Scientist: The target is an ArsR/SmtB family transcription factor from Brucella pseudogrignonensis: MAQQCAISSGFSLKQNDKPRTSMHHNHPPISDYIQLSQALGAMANPCRLSILYQLKDREMSVAALSDVVGRSSSAVSQHLTKLKDAGLVKSRQYRQQRYYSLSDANIIGLSMKIITDLLNDRTVTITENSGSS

The starting minibinder is: MSKEELKQLIIEFIEALLAGADADDEYMDAFYAKYPDDPEAQAEHKLNRRQSKEIKKKLRKRLKAVKAQ

Predicted structure:
């Protein structure tokens, strides 16, 4: 009943103004959980995963992405809108073209590796091993 | 991180992915419902639903395997 109306999402409860960032990783505020769920949902799609992989280390236009992923420009544009709304990509306008890139290449890259390992029935590595070897 | 902690984290991550995929299906259904007479949009919707079903099947299989370890 008190449902911690703070987490009921129907109200502007305490925003994570700053102190919440020092919480232990097991206890994020509900707003972070909603963002995480949206990001994971956006990544749980093969076409969007392919788009994210193409954006590693570079920007690309809708037309370039359409060509490399083999889907129509309208489909790719719709996927990019979903990715942008989930905070996974960002865009900039230059002349008559819009270019997309990853919002945070390191975190998104790690997430994609984990998802790819899961989908390919491989052992999941949580730690980035390139630094330990 | 202990082996048990890693196993539980992987389980929670897969469960979150499955929940996200279900929510994404609803979003995509609502989106493509706006274009009922567009054959290209309906073909993309059908492909997306098939791919979503396949990825969720793989994730559920993997979840079962991780829980059994």
């Amino acid at each position: 009943m008190a449902q911690q109306c703070a987490i009921s999402s129907g109200f502007s409860l305490k925003q994570n103004d700053k102190p919440r960032t020092s919480m232990h990783h097991n206890h994020p505020p509900i707003s972070d959980y909603i963002q995480l769920s949206q990001a994971l949902g956006a990544m749980a799609n093969p076409c969007r995963l392919s788009i994210l992989y193409q954006l590693k280390d570079r920007e690309m236009s809708v037309a370039a992405l359409s060509d490399v992923v083999g889907r129509s420009s309208s489909a790719v544009s719709q996927h990019l809108t979903k990715l942008k709304d989930a905070g996974l990509v960002k865009s900039r306008q230059y002349r008559q073209q819009r270019y997309y890139s990853l919002s945070d290449a390191n975190i998104i890259g790690l997430s994609m590796k984990i998802i790819t390992d899961l989908l390919n029935d491989r052992t999941v590595t949580i730690t980035e091993n390139s630094g330990s070897s | 991180m202990s082996k048990e902690e890693l196993k539980q984290l992987i389980i929670e991550f897969i469960e979150a992915l499955l929940a996200g995929a279900d929510a994404d299906d609803e979003y995509m259904d609502a989106f493509y419902a706006k274009y009922p007479d567009d054959p290209e949009a309906q073909a993309e919707h059908k492909l997306n639903r098939r791919q979503s079903k396949e990825i969720k099947k793989k994730l559920r299989k993997r979840l079962k395997a991780v829980k059994a370890q």

All structures and binding effects here are inferred by computation, not measured.

In the first round, does Y27W+K58T strengthen the binder's hold on the target?

Colleague: No, predicted binding stays roughly where it was. Either aromatic ring at binder position 27 lies against target K82, and threonine at 58 still reaches target L119. The starting design remains the current lead.

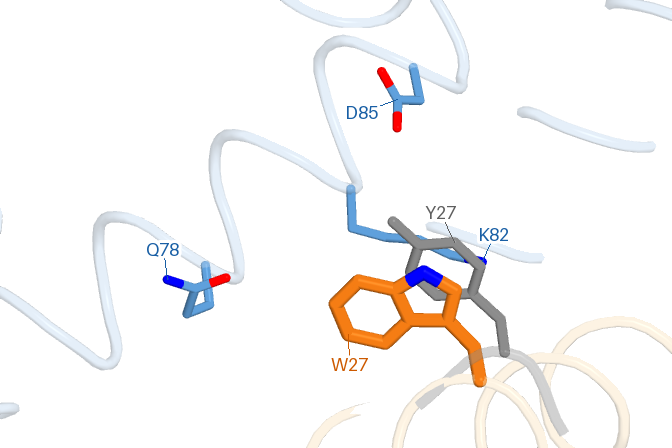
Y27W near target Q78, K82 and D85, with the old side chain gray, the new one orange and target residues blue. In every panel, a dashed line is a polar contact in that particular model; the discussion ignores those that don't recur across predictions.

Scientist: What is your verdict on D24N+E44R: a help, a hindrance, or neither?

Colleague: A major predicted hindrance, with no reliable placement on the target. Binder D24 normally forms salt bridges with target R48 and K82, and binder E44 with target R71. Neutralizing one acid and making the other positive probably spoils that charge match.

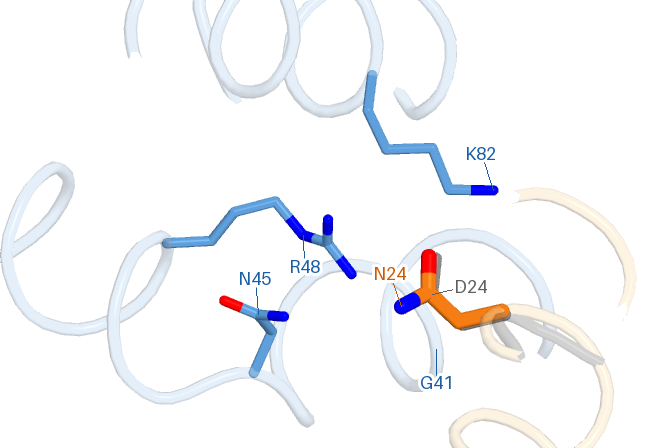
D24N overlaid on the earlier pose, near target R48 and K82.

Scientist: Does L17T+A21V make this binder stickier?

Colleague: Yes, much stickier in the prediction, so it becomes the current lead. Binder T17 keeps leucine's contact with target L40 but loses target I115, while position 21 still only grazes target G41 and A44. Binder A16 gains a backbone hydrogen bond to target S37. These small shifts don't readily explain so large a gain.

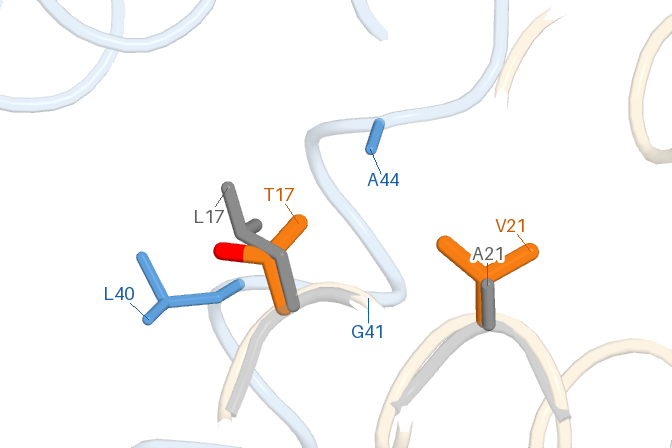
L17T+A21V near target L40, G41 and A44, with the old binder overlaid on the new pose.

Scientist: Should I expect D24Y+L47E to leave binding intact, or change it?

Colleague: Expect a change, much for the worse, with no dependable bound arrangement. Binder L47 only brushes target R71 in the current lead. The likelier culprit is bulky, neutral tyrosine replacing the acid that pairs with target R48 and K82.

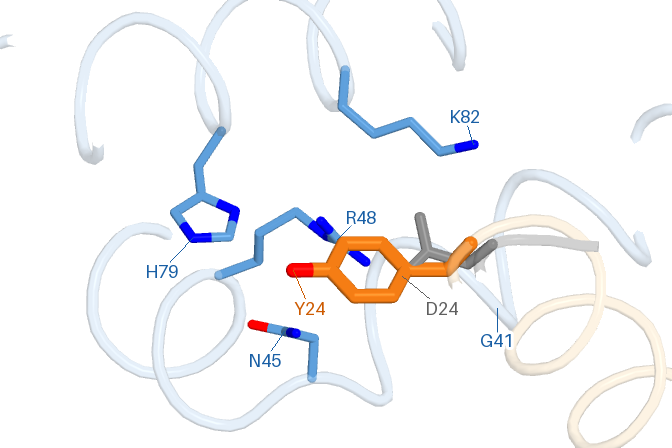
D24Y overlaid on the earlier pose, near target R48, H79 and K82.

Scientist: Should T17V+R49Y go into affinity maturation?

Colleague: No; it is predicted to undermine binding. Valine at binder position 17 touches target L40 as threonine does, and neither residue at 49 steadily meets the target. The contacts leave this loss unexplained.

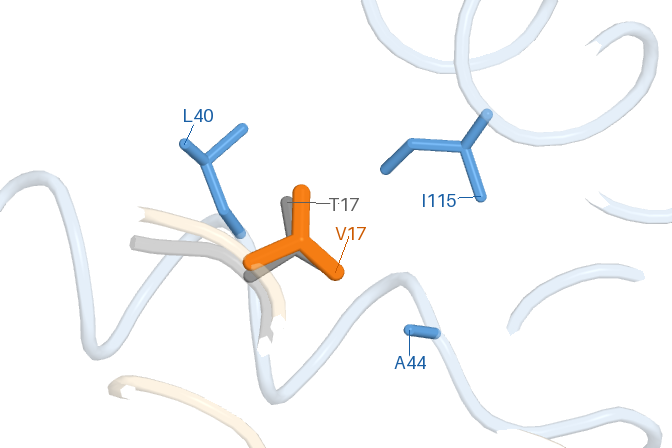
T17V near target L40, A44 and I115.

Scientist: Does L6V+R60K strengthen the hold?

Colleague: No, computed binding hardly moves, and the current lead stays. The shorter valine gives up leucine's contact with target I126, suggesting that contact is dispensable. Binder position 60 has no lasting target contact either way.

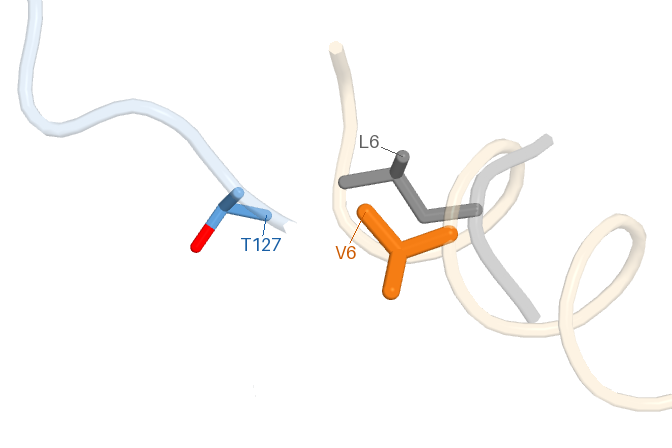
L6V near target T127, with the old binder overlaid on the new pose.

Scientist: Is A19P+R62F a help, a hindrance, or neither?

Colleague: A large hindrance, as modelled. Binder R62 hydrogen-bonds to the backbone of target D117, L118 and R122 and forms a salt bridge with target D121. Phenylalanine merely rests against target L118 and T123. Proline, like alanine, skims target S37, but may also strain the binder's first helix.

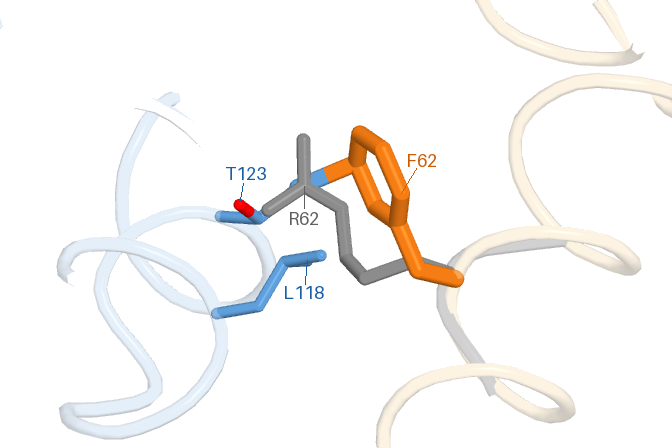
R62F near target L118 and T123, with the old binder overlaid on the new pose.

Scientist: Does G20S+R62D make the binder stickier?

Colleague: No, far less sticky by prediction, with no trustworthy placement. Aspartate cannot donate arginine's hydrogen bonds and may repel target D121. Serine also adds bulk where binder G20 passes close to target S37 and G41.

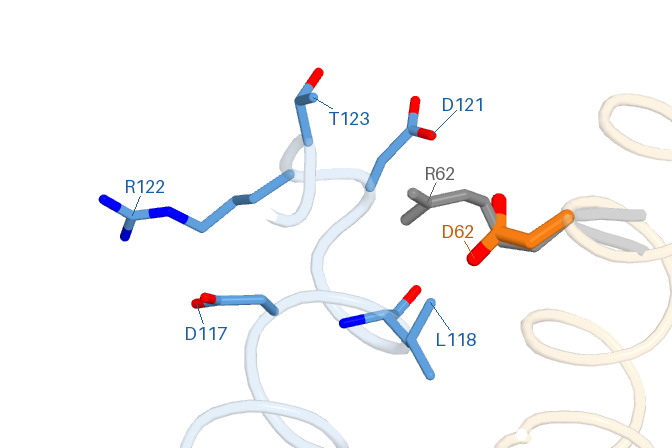
R62D overlaid on the earlier pose, near target D117, L118, D121 and R122.

Scientist: Would R60K+R62F leave binding intact, or change it?

Colleague: Change it, for the worse, in the prediction. Binder F62 again trades arginine's polar network for packing against target L118 and T123. R60K makes no steady contact and appears harmless alongside L6V, which points to R62F.

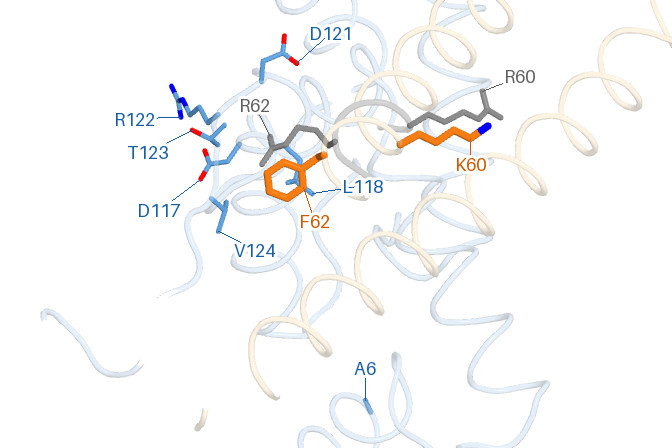
R60K+R62F with target L118, D121 and T123.

Scientist: Does G20T+Y27M belong in affinity maturation?

Colleague: No; modelled binding drops sharply, and no convincing complex emerges. Branched threonine may crowd target S37 and G41 where glycine fits, while methionine removes the ring lying against target K82. Either swap could be responsible.

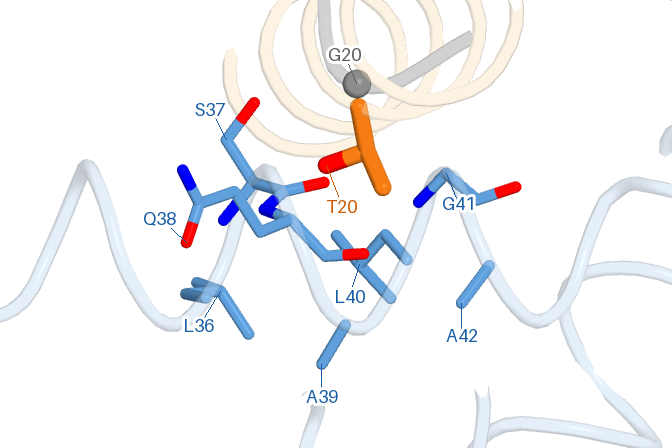
G20T overlaid on the earlier pose, near target S37, L40 and G41.

Scientist: Does A16S+I55K strengthen the binder's grip?

Colleague: No, predicted binding gets much weaker, leaving the placement uncertain. Binder I55 sits against target P46 and L119, a nonpolar patch where lysine's charge is probably costly. Binder A16 bonds to target S37 through the backbone, which serine could preserve.

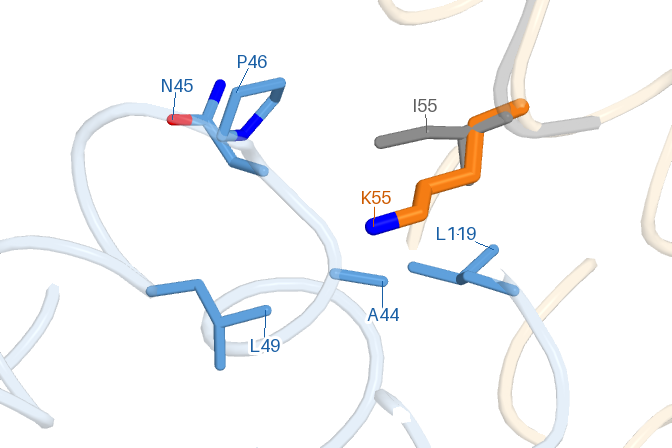
I55K overlaid on the earlier pose, near target P46 and L119.

Scientist: And your verdict on A19E+D24N: help, hindrance, or neither?

Colleague: Neither, really, by prediction, so neither swap is kept. Binder position 19 goes from grazing target S37 to hydrogen-bonding with target Y33. Binder N24 loses the salt bridges but hydrogen-bonds to target R48 and touches target K82. Asparagine may be adequate here, or the new contacts may offset its cost.

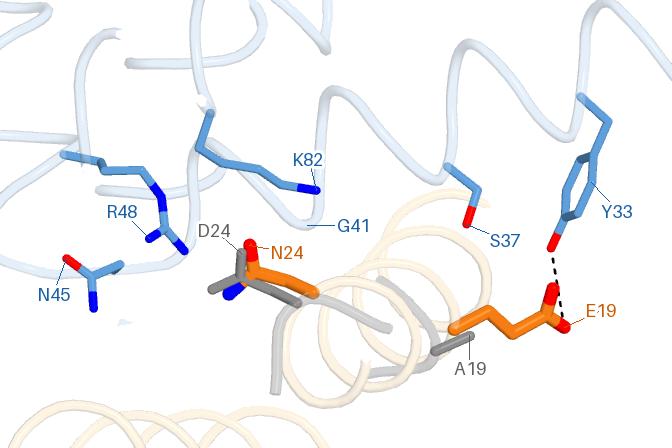
A19E+D24N near target Y33, R48 and K82.

Scientist: Is the binder stickier with A19Y+E44T?

Colleague: No, it is expected to be less sticky. Tyrosine meets target S37 more fully than alanine, but threonine loses glutamate's salt bridge to target R71 and its contact with target A75. That loss plausibly outweighs the added packing.

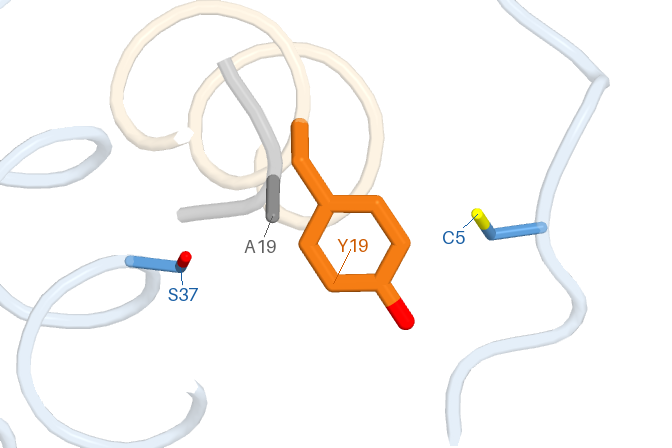
A19Y near target C5 and S37.

Scientist: Should I expect I14M+R62D to preserve binding, or change it?

Colleague: Expect it to get far worse, with no credible bound position. Methionine could disturb binder I14's packing against target L118, but I suspect aspartate at 62, since every round replacing that arginine fares poorly.

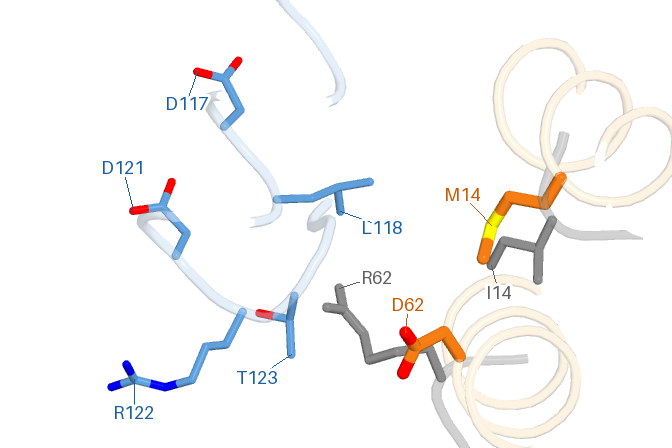
I14M+R62D near target D117, L118, D121 and R122.

Scientist: Should I take I14F+A16S into affinity maturation?

Colleague: No; it weakens predicted binding. Serine keeps the backbone bond to target S37 and adds packing there. Phenylalanine, however, only skims target I114, and binder positions 13 and 14 both lose target L118. The larger ring may fit this hydrophobic patch poorly.

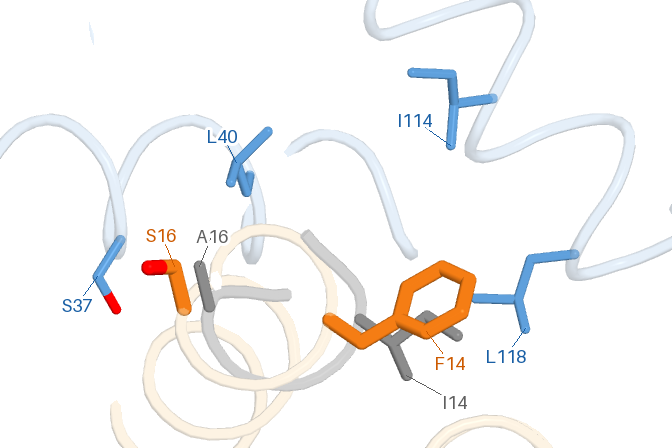
I14F+A16S near target S37, I114 and L118.

Scientist: Does A16D+D24H strengthen the hold on the target?

Colleague: No, computed binding is far weaker, without a reliable placement. Histidine removes the negative charge facing target R48 and K82, while aspartate puts a charge beside target S37 and favors helices less than alanine does. Both may contribute.

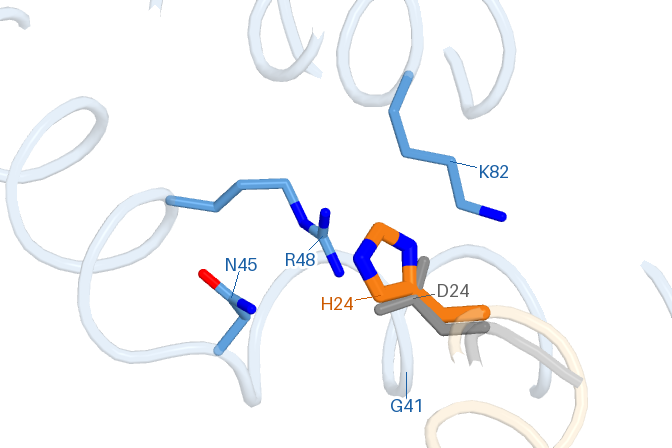
D24H overlaid on the earlier pose, near target R48 and K82.

Scientist: Would you call A16L+A23H a help, a hindrance, or neither?

Colleague: A predicted help, and it becomes the current lead. Binder L16 keeps the backbone bond to target S37 and adds packing against target L36 and S37. Binder H23 touches and hydrogen-bonds to target Q38, where alanine has no steady contact. Both widen the interface, so either may explain the gain.

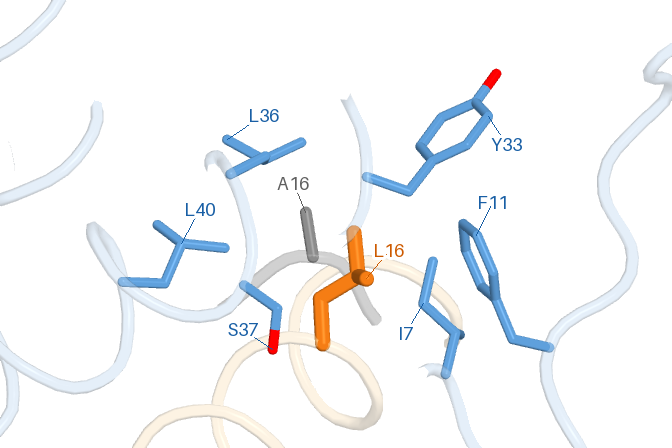
A16L near target L36, S37 and L40.

Scientist: Does H23W+D24G make it stickier?

Colleague: No, much less sticky, as modelled. Tryptophan still touches target Q38 but loses the hydrogen bond. Glycine gives up the salt bridges to target R48 and K82 for only a backbone bond to the latter, and may loosen the binder's helix.

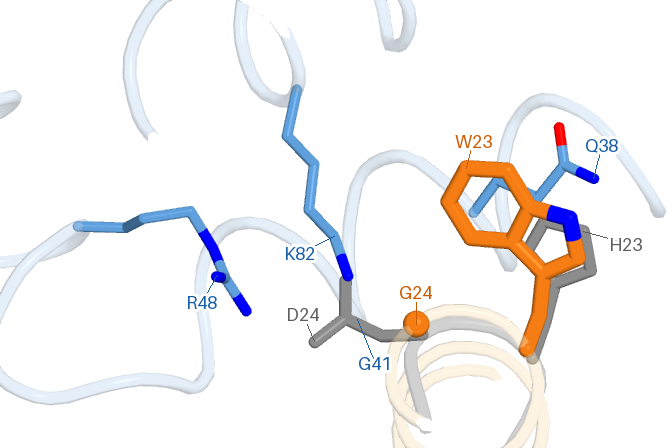
H23W+D24G near target Q38, R48 and K82.

Scientist: Which design comes out best overall?

Colleague: The one carrying A16L+L17T+A21V+A23H, predicted to bind far better than the start: MSKEELKQLIIEFIELTLAGVDHDDEYMDAFYAKYPDDPEAQAEHKLNRRQSKEIKKKLRKRLKAVKAQ

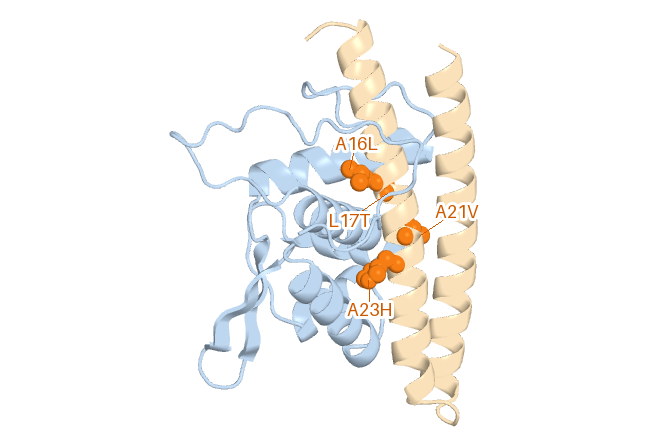
The final complex, with the target pale blue, the binder pale orange and the changed side chains as orange spheres.

Scientist: So what does this target want from a binder?

Colleague: The predictions favor hydrophobic packing flanked by matched polar groups. Binder F13, I14, I55 and L59 cover the nonpolar surface around target L40, P46, L118 and L119. Acids at binder positions 24 and 44 face target R48, K82 and R71, although asparagine at 24 is tolerated alongside A19E. Arginine at binder position 62 supplies hydrogen bonds to the target backbone around L118.

They also favor binder T17 with V21, and binder L16 with H23, the latter pair reaching target L36 through Q38. Because swaps come in pairs, individual roles remain inferences. On the binder, the predictions argue against replacing R62 or E44, enlarging G20, putting a charge at 55, or placing a bulky ring at 14 or 24.